# Reading an antibody interface with nitrogen regulatory protein P-II 1

Our target is nitrogen regulatory protein P-II 1: MKKIDAIIKPFKLDDVREALAEVGITGMTVTEVKGFGRQKGHTELYRGAEYMVDFLPKVKIEIVVPDDIVDTCVDTIIRTAQTGKIGDGKIFVFDVARVIRIRTGEEDDAAI

Our starting binder is an antibody Fv: VH: QVQLVQSGAEVKKPGASVKVSCKASGYTFTDYYMNWMRQAPGQGLEWMGQIDSRRGWTTYADKFQGRVTFTLDTSISTAYMELSRLRSDDTAVYYCARTDMLDTDIIFAFDIWGQGTLVTVSS VL: DVVMTQSPLSLPVTLGQPASISCRSSQSSSDSGEVILLHWYLQKPGQSPQLLIYLVSNRFSGVPDRFSGSGSGTDFTLKISRVEAEDVGVYYCMQGLGTTNTFGQGTKLEIK

Predicted starting complex, target first:
Amino acid sequence: MKKIDAIIKPFKLDDVREALAEVGITGMTVTEVKGFGRQKGHTELYRGAEYMVDFLPKVKIEIVVPDDIVDTCVDTIIRTAQTGKIGDGKIFVFDVARVIRIRTGEEDDAAI
Amino acid sequence: QVQLVQSGAEVKKPGASVKVSCKASGYTFTDYYMNWMRQAPGQGLEWMGQIDSRRGWTTYADKFQGRVTFTLDTSISTAYMELSRLRSDDTAVYYCARTDMLDTDIIFAFDIWGQGTLVTVSS
Amino acid sequence: DVVMTQSPLSLPVTLGQPASISCRSSQSSSDSGEVILLHWYLQKPGQSPQLLIYLVSNRFSGVPDRFSGSGSGTDFTLKISRVEAEDVGVYYCMQGLGTTNTFGQGTKLEIK
């Protein structure tokens, strides 16, 4: 099992949710966050600070999926969330040692 | 040296299609989006859309959705724009231009443009 | 749809005098929670457009320091401190927002 964290632009949330639903992903957690762009050096990134917004609103989508659909989910998120502009975000894929449903105690694939 | 070289001028009749090429050199083709613009005679610039040079995914401006197709041949570092069902008001100079995909030099603008390709649509 | 409005559309200038070009967007990048992707291009007679200013205020490589850009929200300005003969051409602003890029109508600068 893998956990996929996708940090995306807020206006893309509904599109990504719908696209993930089409590939069978119906359970997800969404967190409102703020993101800061990568610094290259001292001078060019200081101009970004002139707009008083070094941190921009983002949303983080968290899903846990079976290994065999990880690549499908990642490709779906990229294709749907991509604008080609700064701040499109990042996807992190993590190994998940255990998943446990709080209500039932079901574990791993049965818990997702 | 970084450059984009476009195919030569074309004359087409209404209803035909045109395919313009844009060959890149002097940089890693798959590190940049390729954009297409056009400019009718005496008019301003108009963005037509872009293609992700790594995955081939496209975004088209609404005005051109359904008539334009962007494609790639990454083996020769070349992008293509095909416009179908040509009308006389499609007469324009068509430009390609690149935009950063990587964060190494953060410009996010069209820093290199092709020389332009004149497409004339006349009956 | 984003609409970019430039003013003036025609700008006759005496050599050595300052010039100023305004660009107004119908939609603020800041209100949309995005980085301000506002750029200026010059198209000299018979040439392809060339990048002058990127990200509101940064001069592109090789652009003389008599060119400067400023602005925020929906209002942006390109200034030329002393116009030279080589500055003749059409100036375009462009905003990247969401999935699209939108050019202004252009400002034709000419020597009177």

Let's look at the site. It includes a helix carrying Asp75, Ile78 and Arg79, the following loop from Gln82 to Asp88, another loop around Lys40, and Lys9. Binder residues always carry a VH or VL label and are numbered sequentially along each chain; unlabelled residues belong to the target.

Every structure and binding outcome here is computed rather than measured. We compare each design with the best one so far, which we call the working design.

## 1. VL L37E

We begin in CDR-L1, where VL Leu37 rests against the target's Lys85. Introducing L37E increases the predicted affinity, and this becomes the working design.

The glutamate keeps the Lys85 contact, packs against Ile86 and hydrogen-bonds to its backbone. VL Leu55 also comes to rest on Ile86. The likely advantage is that a carboxylate can anchor the loop's main chain, which leucine's side chain cannot do.

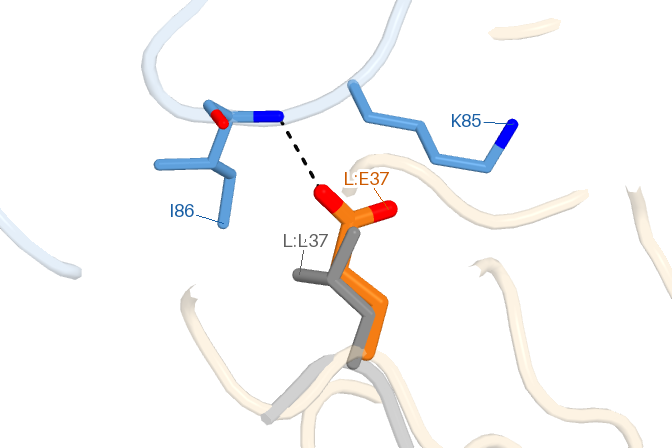
VL L37E beside Lys85 and Ile86, with the old side chain in gray, the new one in orange and target residues in blue. Throughout, dashed lines are the polar contacts of just the one model drawn; the text counts only contacts that most of the models share.

## 2. VH W57I

In CDR-H2, VH Trp57 lies across Asp75, Ile78 and Arg79 on the helix. We would expect the W57I variant to bind about as tightly as the working design, so we keep tryptophan.

Isoleucine loses Asp75 but still covers Ile78 and Arg79, while VH Asp52 adds packing against Gln82. The large ring seems dispensable.

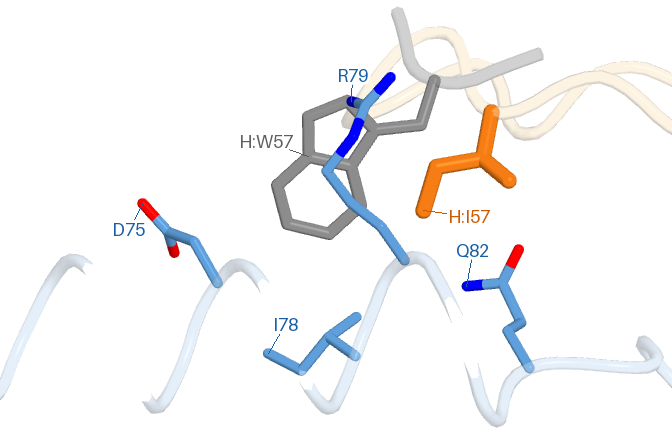
VH W57I with target residues Asp75, Ile78, Arg79 and Gln82.

## 3. VH D52Y

Nearby, VH Asp52 hydrogen-bonds to Gln82. The model says D52Y weakens the interface, and we set it aside.

Tyrosine only grazes Gln82, and the binder shifts, bringing VH Trp57 against Gln82 and VH Met101 against Gly84. Those contacts apparently cannot make up for trading a short hydrogen-bonding side chain for a bulky ring.

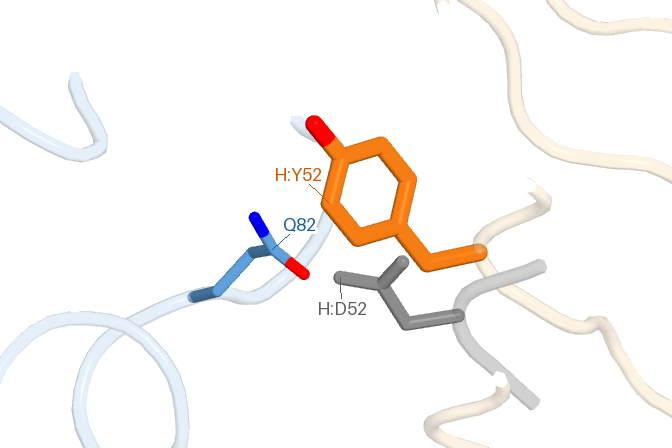
VH D52Y beside the target's Gln82.

## 4. VH Q50Y

VH Gln50, also in CDR-H2, hydrogen-bonds to the backbone of Thr83. With Q50Y present, predicted binding appears greatly diminished, so glutamine stays.

The model cannot place this variant reliably, leaving us no new contacts to read. Plausibly, a rigid ring cannot reproduce the amide's bond and crowds the target loop.

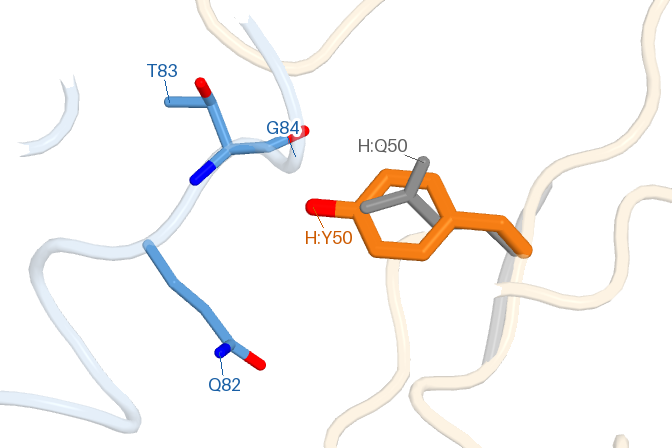
VH Q50Y laid onto the working design's pose, near Gln82, Thr83 and Gly84.

## 5. VH F108Y

Now to CDR-H3, where VH Phe108 packs against Ile86. The predicted binding verdict for F108Y is steady, and the working design stands.

Tyrosine meets Ile86 too. Its added hydroxyl seems to find no useful partner on the target.

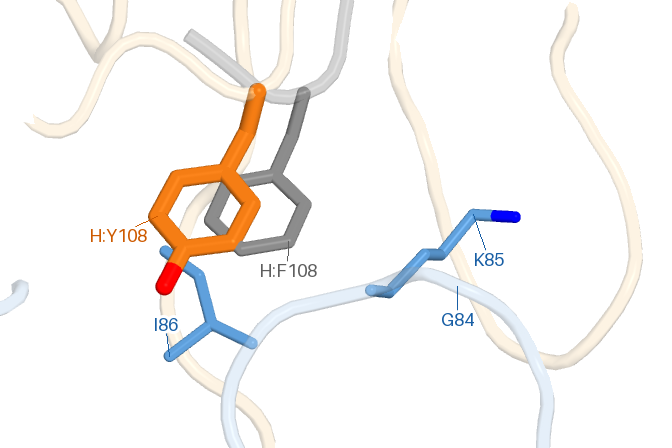
VH F108Y with target residues Gly84, Lys85 and Ile86.

## 6. VL G33T/G96N

Here two glycines change. VL Gly33 in CDR-L1 brushes Leu56 and Pro57, and VL Gly96 in CDR-L3 brushes Lys85. Introducing G33T/G96N sharply decreases the computed affinity, and we keep neither mutation.

No dependable arrangement of the complex emerges. Glycine allows tight spaces and unusual backbone angles, so either replacement might distort its loop, but we cannot tell which matters.

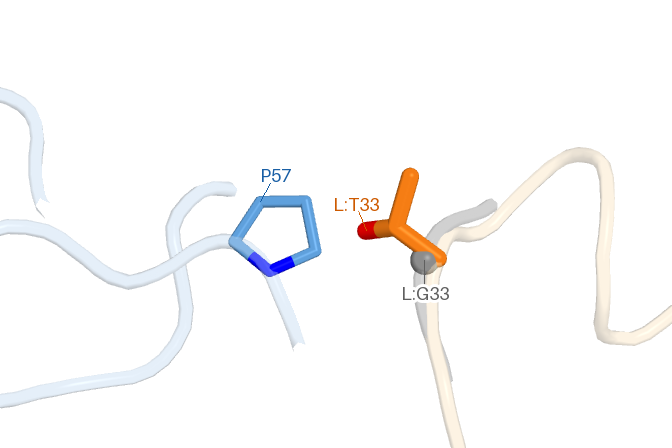
VL G33T beside the target's Pro57.

## 7. VL V35K/N58R

VL Val35 in CDR-L1 sits against Ile86, while VL Asn58 in CDR-L2 has no consistent target contact. We would expect V35K/N58R to bind more weakly than the working design, so we leave it behind.

The lysine still contacts Ile86, reaches His42 and forms a salt bridge with Asp54; the arginine skims Glu50. These contacts do not explain the loss. Extra positive charge may be unwelcome at a lysine-rich site, though neither mutation is tested alone.

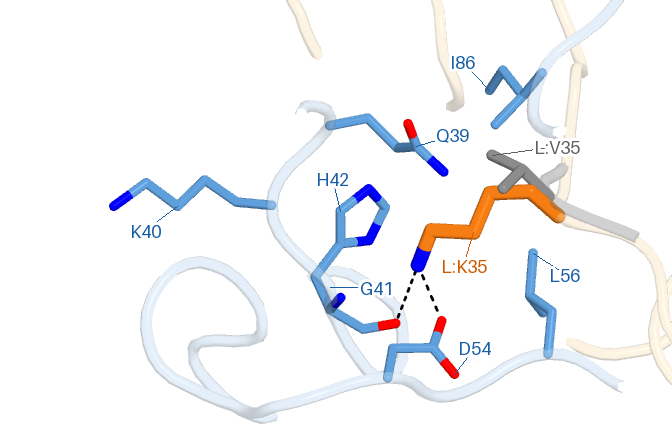
VL V35K among target residues including Lys40, His42, Asp54 and Ile86.

## 8. VH D105E

In the working design, VH Asp105 of CDR-H3 makes only glancing contact with Lys40. The model says D105E leaves binding about where it is, and we retain aspartate.

The longer glutamate finds no lasting partner, which suggests that extra reach buys little here.

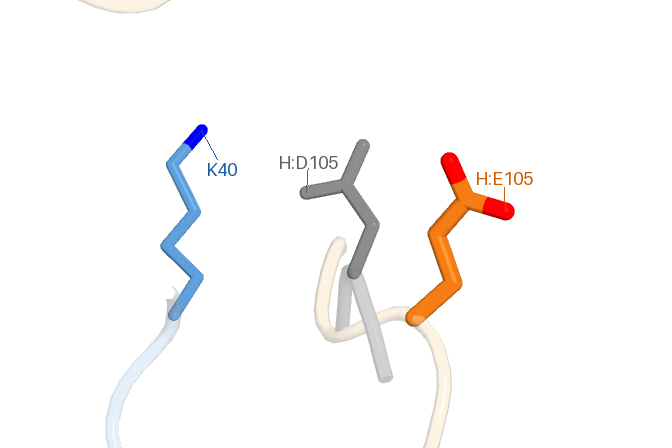
VH D105E near the target's Lys40.

## 9. VL E34W

VL Glu34 in CDR-L1 forms a salt bridge with Lys9. In the presence of E34W, modelled binding appears much weaker, so glutamate remains.

The variant's position on the target is uncertain. Tryptophan cannot supply the charge pair, and its bulk may add to the damage.

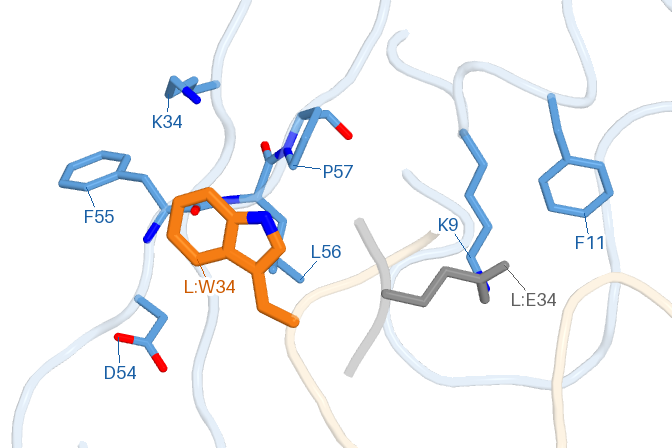
VL E34W laid onto the working design's pose, with target residues including Lys9, Phe11, Leu56 and Pro57.

## 10. VH R55I

Back in CDR-H2, VH Arg55 makes a salt bridge with Asp75. The computed verdict on R55I is far worse binding, and we keep arginine.

We have no trustworthy structure to inspect. A reasonable inference is that this end of the interface depends on a long, positive side chain reaching the helix's aspartate.

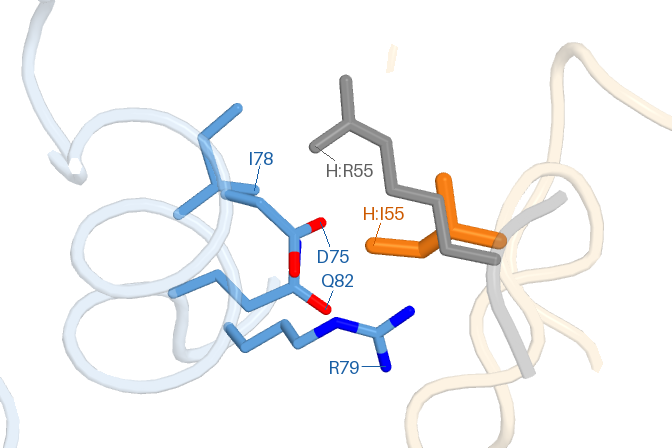
VH R55I with target residues Asp75, Ile78, Arg79 and Gln82.

## 11. VL L55Y/N58V

In CDR-L2, VL Leu55 leans on Ile86, and VL Asn58 has no regular partner. Introducing L55Y/N58V greatly lowers the predicted affinity, so both mutations are dropped.

The complex does not settle into a convincing geometry. Tyrosine might be too large for the space beside Ile86, but the valine could also be responsible.

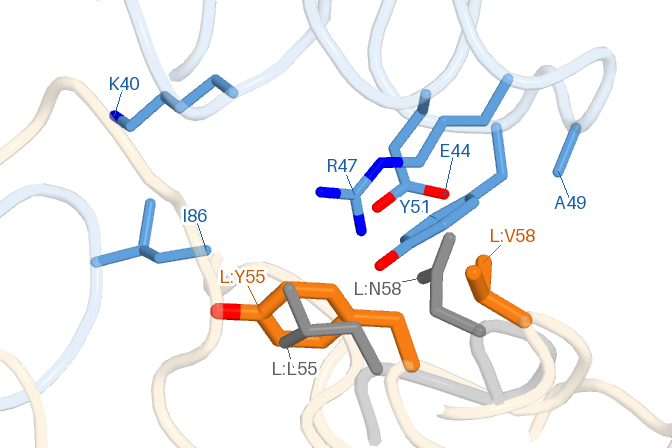
VL L55Y/N58V with target residues including Lys40, Tyr51 and Ile86.

## 12. VH W57N

We return to VH Trp57 and its contacts with Asp75, Ile78 and Arg79. The W57N variant is expected to bind roughly as tightly as the working design, which stays as it is.

Asparagine packs against Arg79 and hydrogen-bonds to its backbone and to Gln82. Elsewhere, VH Asp52 gains packing with Gln82, while VL Leu55 loses Ile86. Polar bonds seem able to compensate for the lost ring.

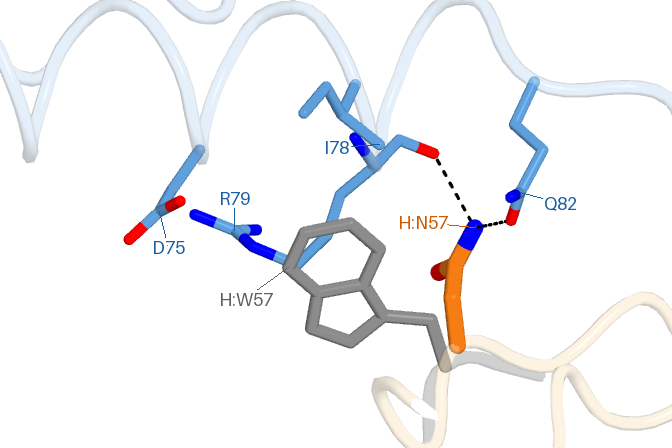
VH W57N with target residues Asp75, Ile78, Arg79 and Gln82.

## 13. VH W57E

Now VH Trp57, on that same helical patch, becomes glutamate. The model says W57E severely weakens the interface, and we discard it.

There is no reliable placement to interpret. Since isoleucine and asparagine are tolerated, ring loss alone is an unlikely cause. The negative charge is the better suspect, perhaps through repulsion from Asp75 or the cost of burial, despite Arg79 nearby.

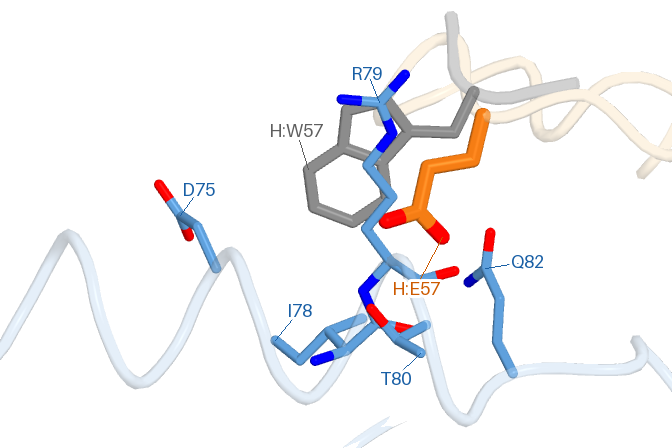
VH W57E laid onto the working design's pose, near Asp75, Ile78, Arg79, Thr80 and Gln82.

## 14. VH W57F/I106P

This design changes both VH Trp57, on the helix, and VH Ile106 in CDR-H3, which has no persistent contact in the working design. With W57F/I106P, predicted binding appears enhanced, and we carry both mutations forward.

Phenylalanine retains Asp75, Ile78 and Arg79. Proline lightly touches Lys40, and VL Leu55 now packs against that lysine. The smaller ring may fit more neatly, or proline may stiffen CDR-H3 in a useful shape; we cannot separate the two.

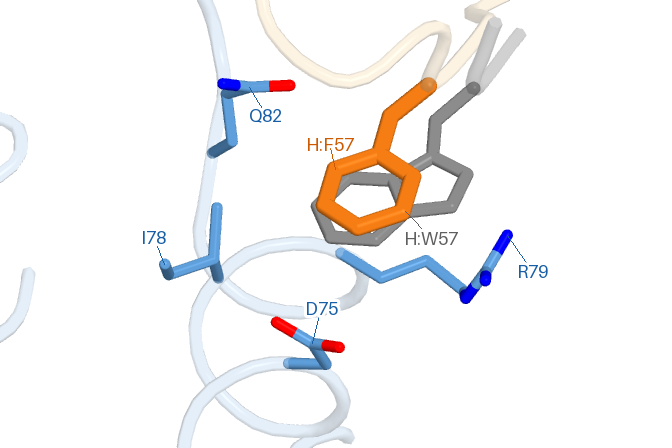
VH W57F with target residues Asp75, Ile78, Arg79 and Gln82.

## 15. VH F108A

VH Phe108 rests on Ile86, and alanine cuts it back to a methyl group. The predicted binding verdict for F108A is improved, and it joins the working design.

Alanine still contacts Ile86, and VH Pro106 now does too. VH Asp103 gives up a backbone hydrogen bond to Arg38 and gains a salt bridge with Lys90. With phenylalanine and tyrosine faring alike, removing the ring may be what lets CDR-H3 settle more favorably.

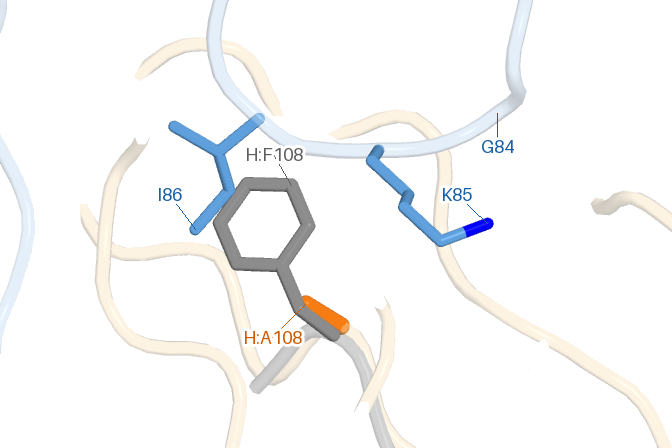
VH F108A with target residues Gly84, Lys85 and Ile86.

## 16. VL E37V

VL Glu37 packs against Lys85 and Ile86 and hydrogen-bonds to the Ile86 backbone. Introducing E37V decreases the predicted affinity, so we keep glutamate.

Valine makes no sustained target contact. Both it and leucine rank below glutamate, supporting the idea that this position rewards reach and a hydrogen-bond acceptor.

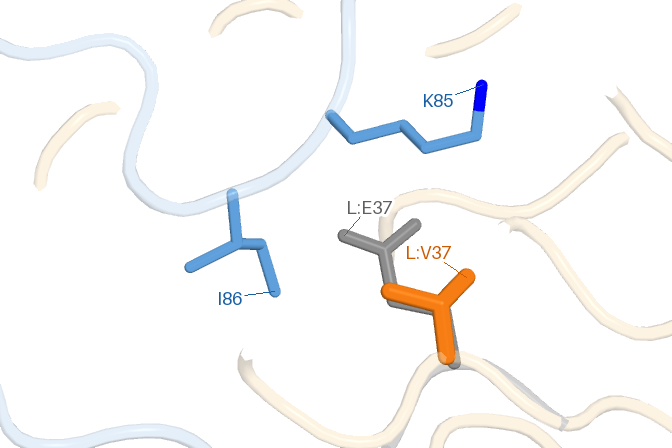
VL E37V beside the target's Lys85 and Ile86.

## What this target wants

The best design in the series combines VL L37E with VH W57F/I106P/F108A. Its predicted binding ranks far above the start, with moderate confidence in the modelled interface.

Here is its sequence: VH: QVQLVQSGAEVKKPGASVKVSCKASGYTFTDYYMNWMRQAPGQGLEWMGQIDSRRGFTTYADKFQGRVTFTLDTSISTAYMELSRLRSDDTAVYYCARTDMLDTDPIAAFDIWGQGTLVTVSS VL: DVVMTQSPLSLPVTLGQPASISCRSSQSSSDSGEVIELHWYLQKPGQSPQLLIYLVSNRFSGVPDRFSGSGSGTDFTLKISRVEAEDVGVYYCMQGLGTTNTFGQGTKLEIK

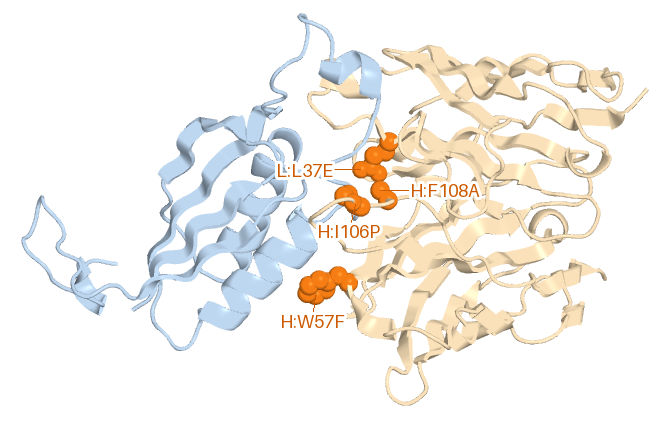
The whole final complex, with the target in pale blue, the binder in pale orange and side chains that differ from the start as orange spheres.

The predictions favor a binder that holds the loop from Gln82 to Ile86 with hydrogen bonds. VH Tyr33 and VH Asp52 engage Gln82, VH Gln50 bonds to the Thr83 backbone, and VL Glu37 to the Ile86 backbone. VL Gly98 and VL Thr100 add backbone hydrogen bonds with Lys85. Around Ile86, the favored design has modest nonpolar side chains: VL Val35, VL Leu55, VH Pro106 and VH Ala108.

Beyond that loop, the predictions favor matched charges, with VL Glu34 facing Lys9, VH Arg55 facing Asp75 and, though untested by mutation, VH Asp103 facing Lys90. VH position 57 accepts varied neutral side chains against the helix, but not glutamate.

They argue against large rings at VH positions 50 and 52, against sacrificing the salt bridges to Lys9 or Asp75, and against the VL pairs G33T/G96N, V35K/N58R and L55Y/N58V. For this surface, the predictions favor well-placed polar bonds and compact packing over added bulk.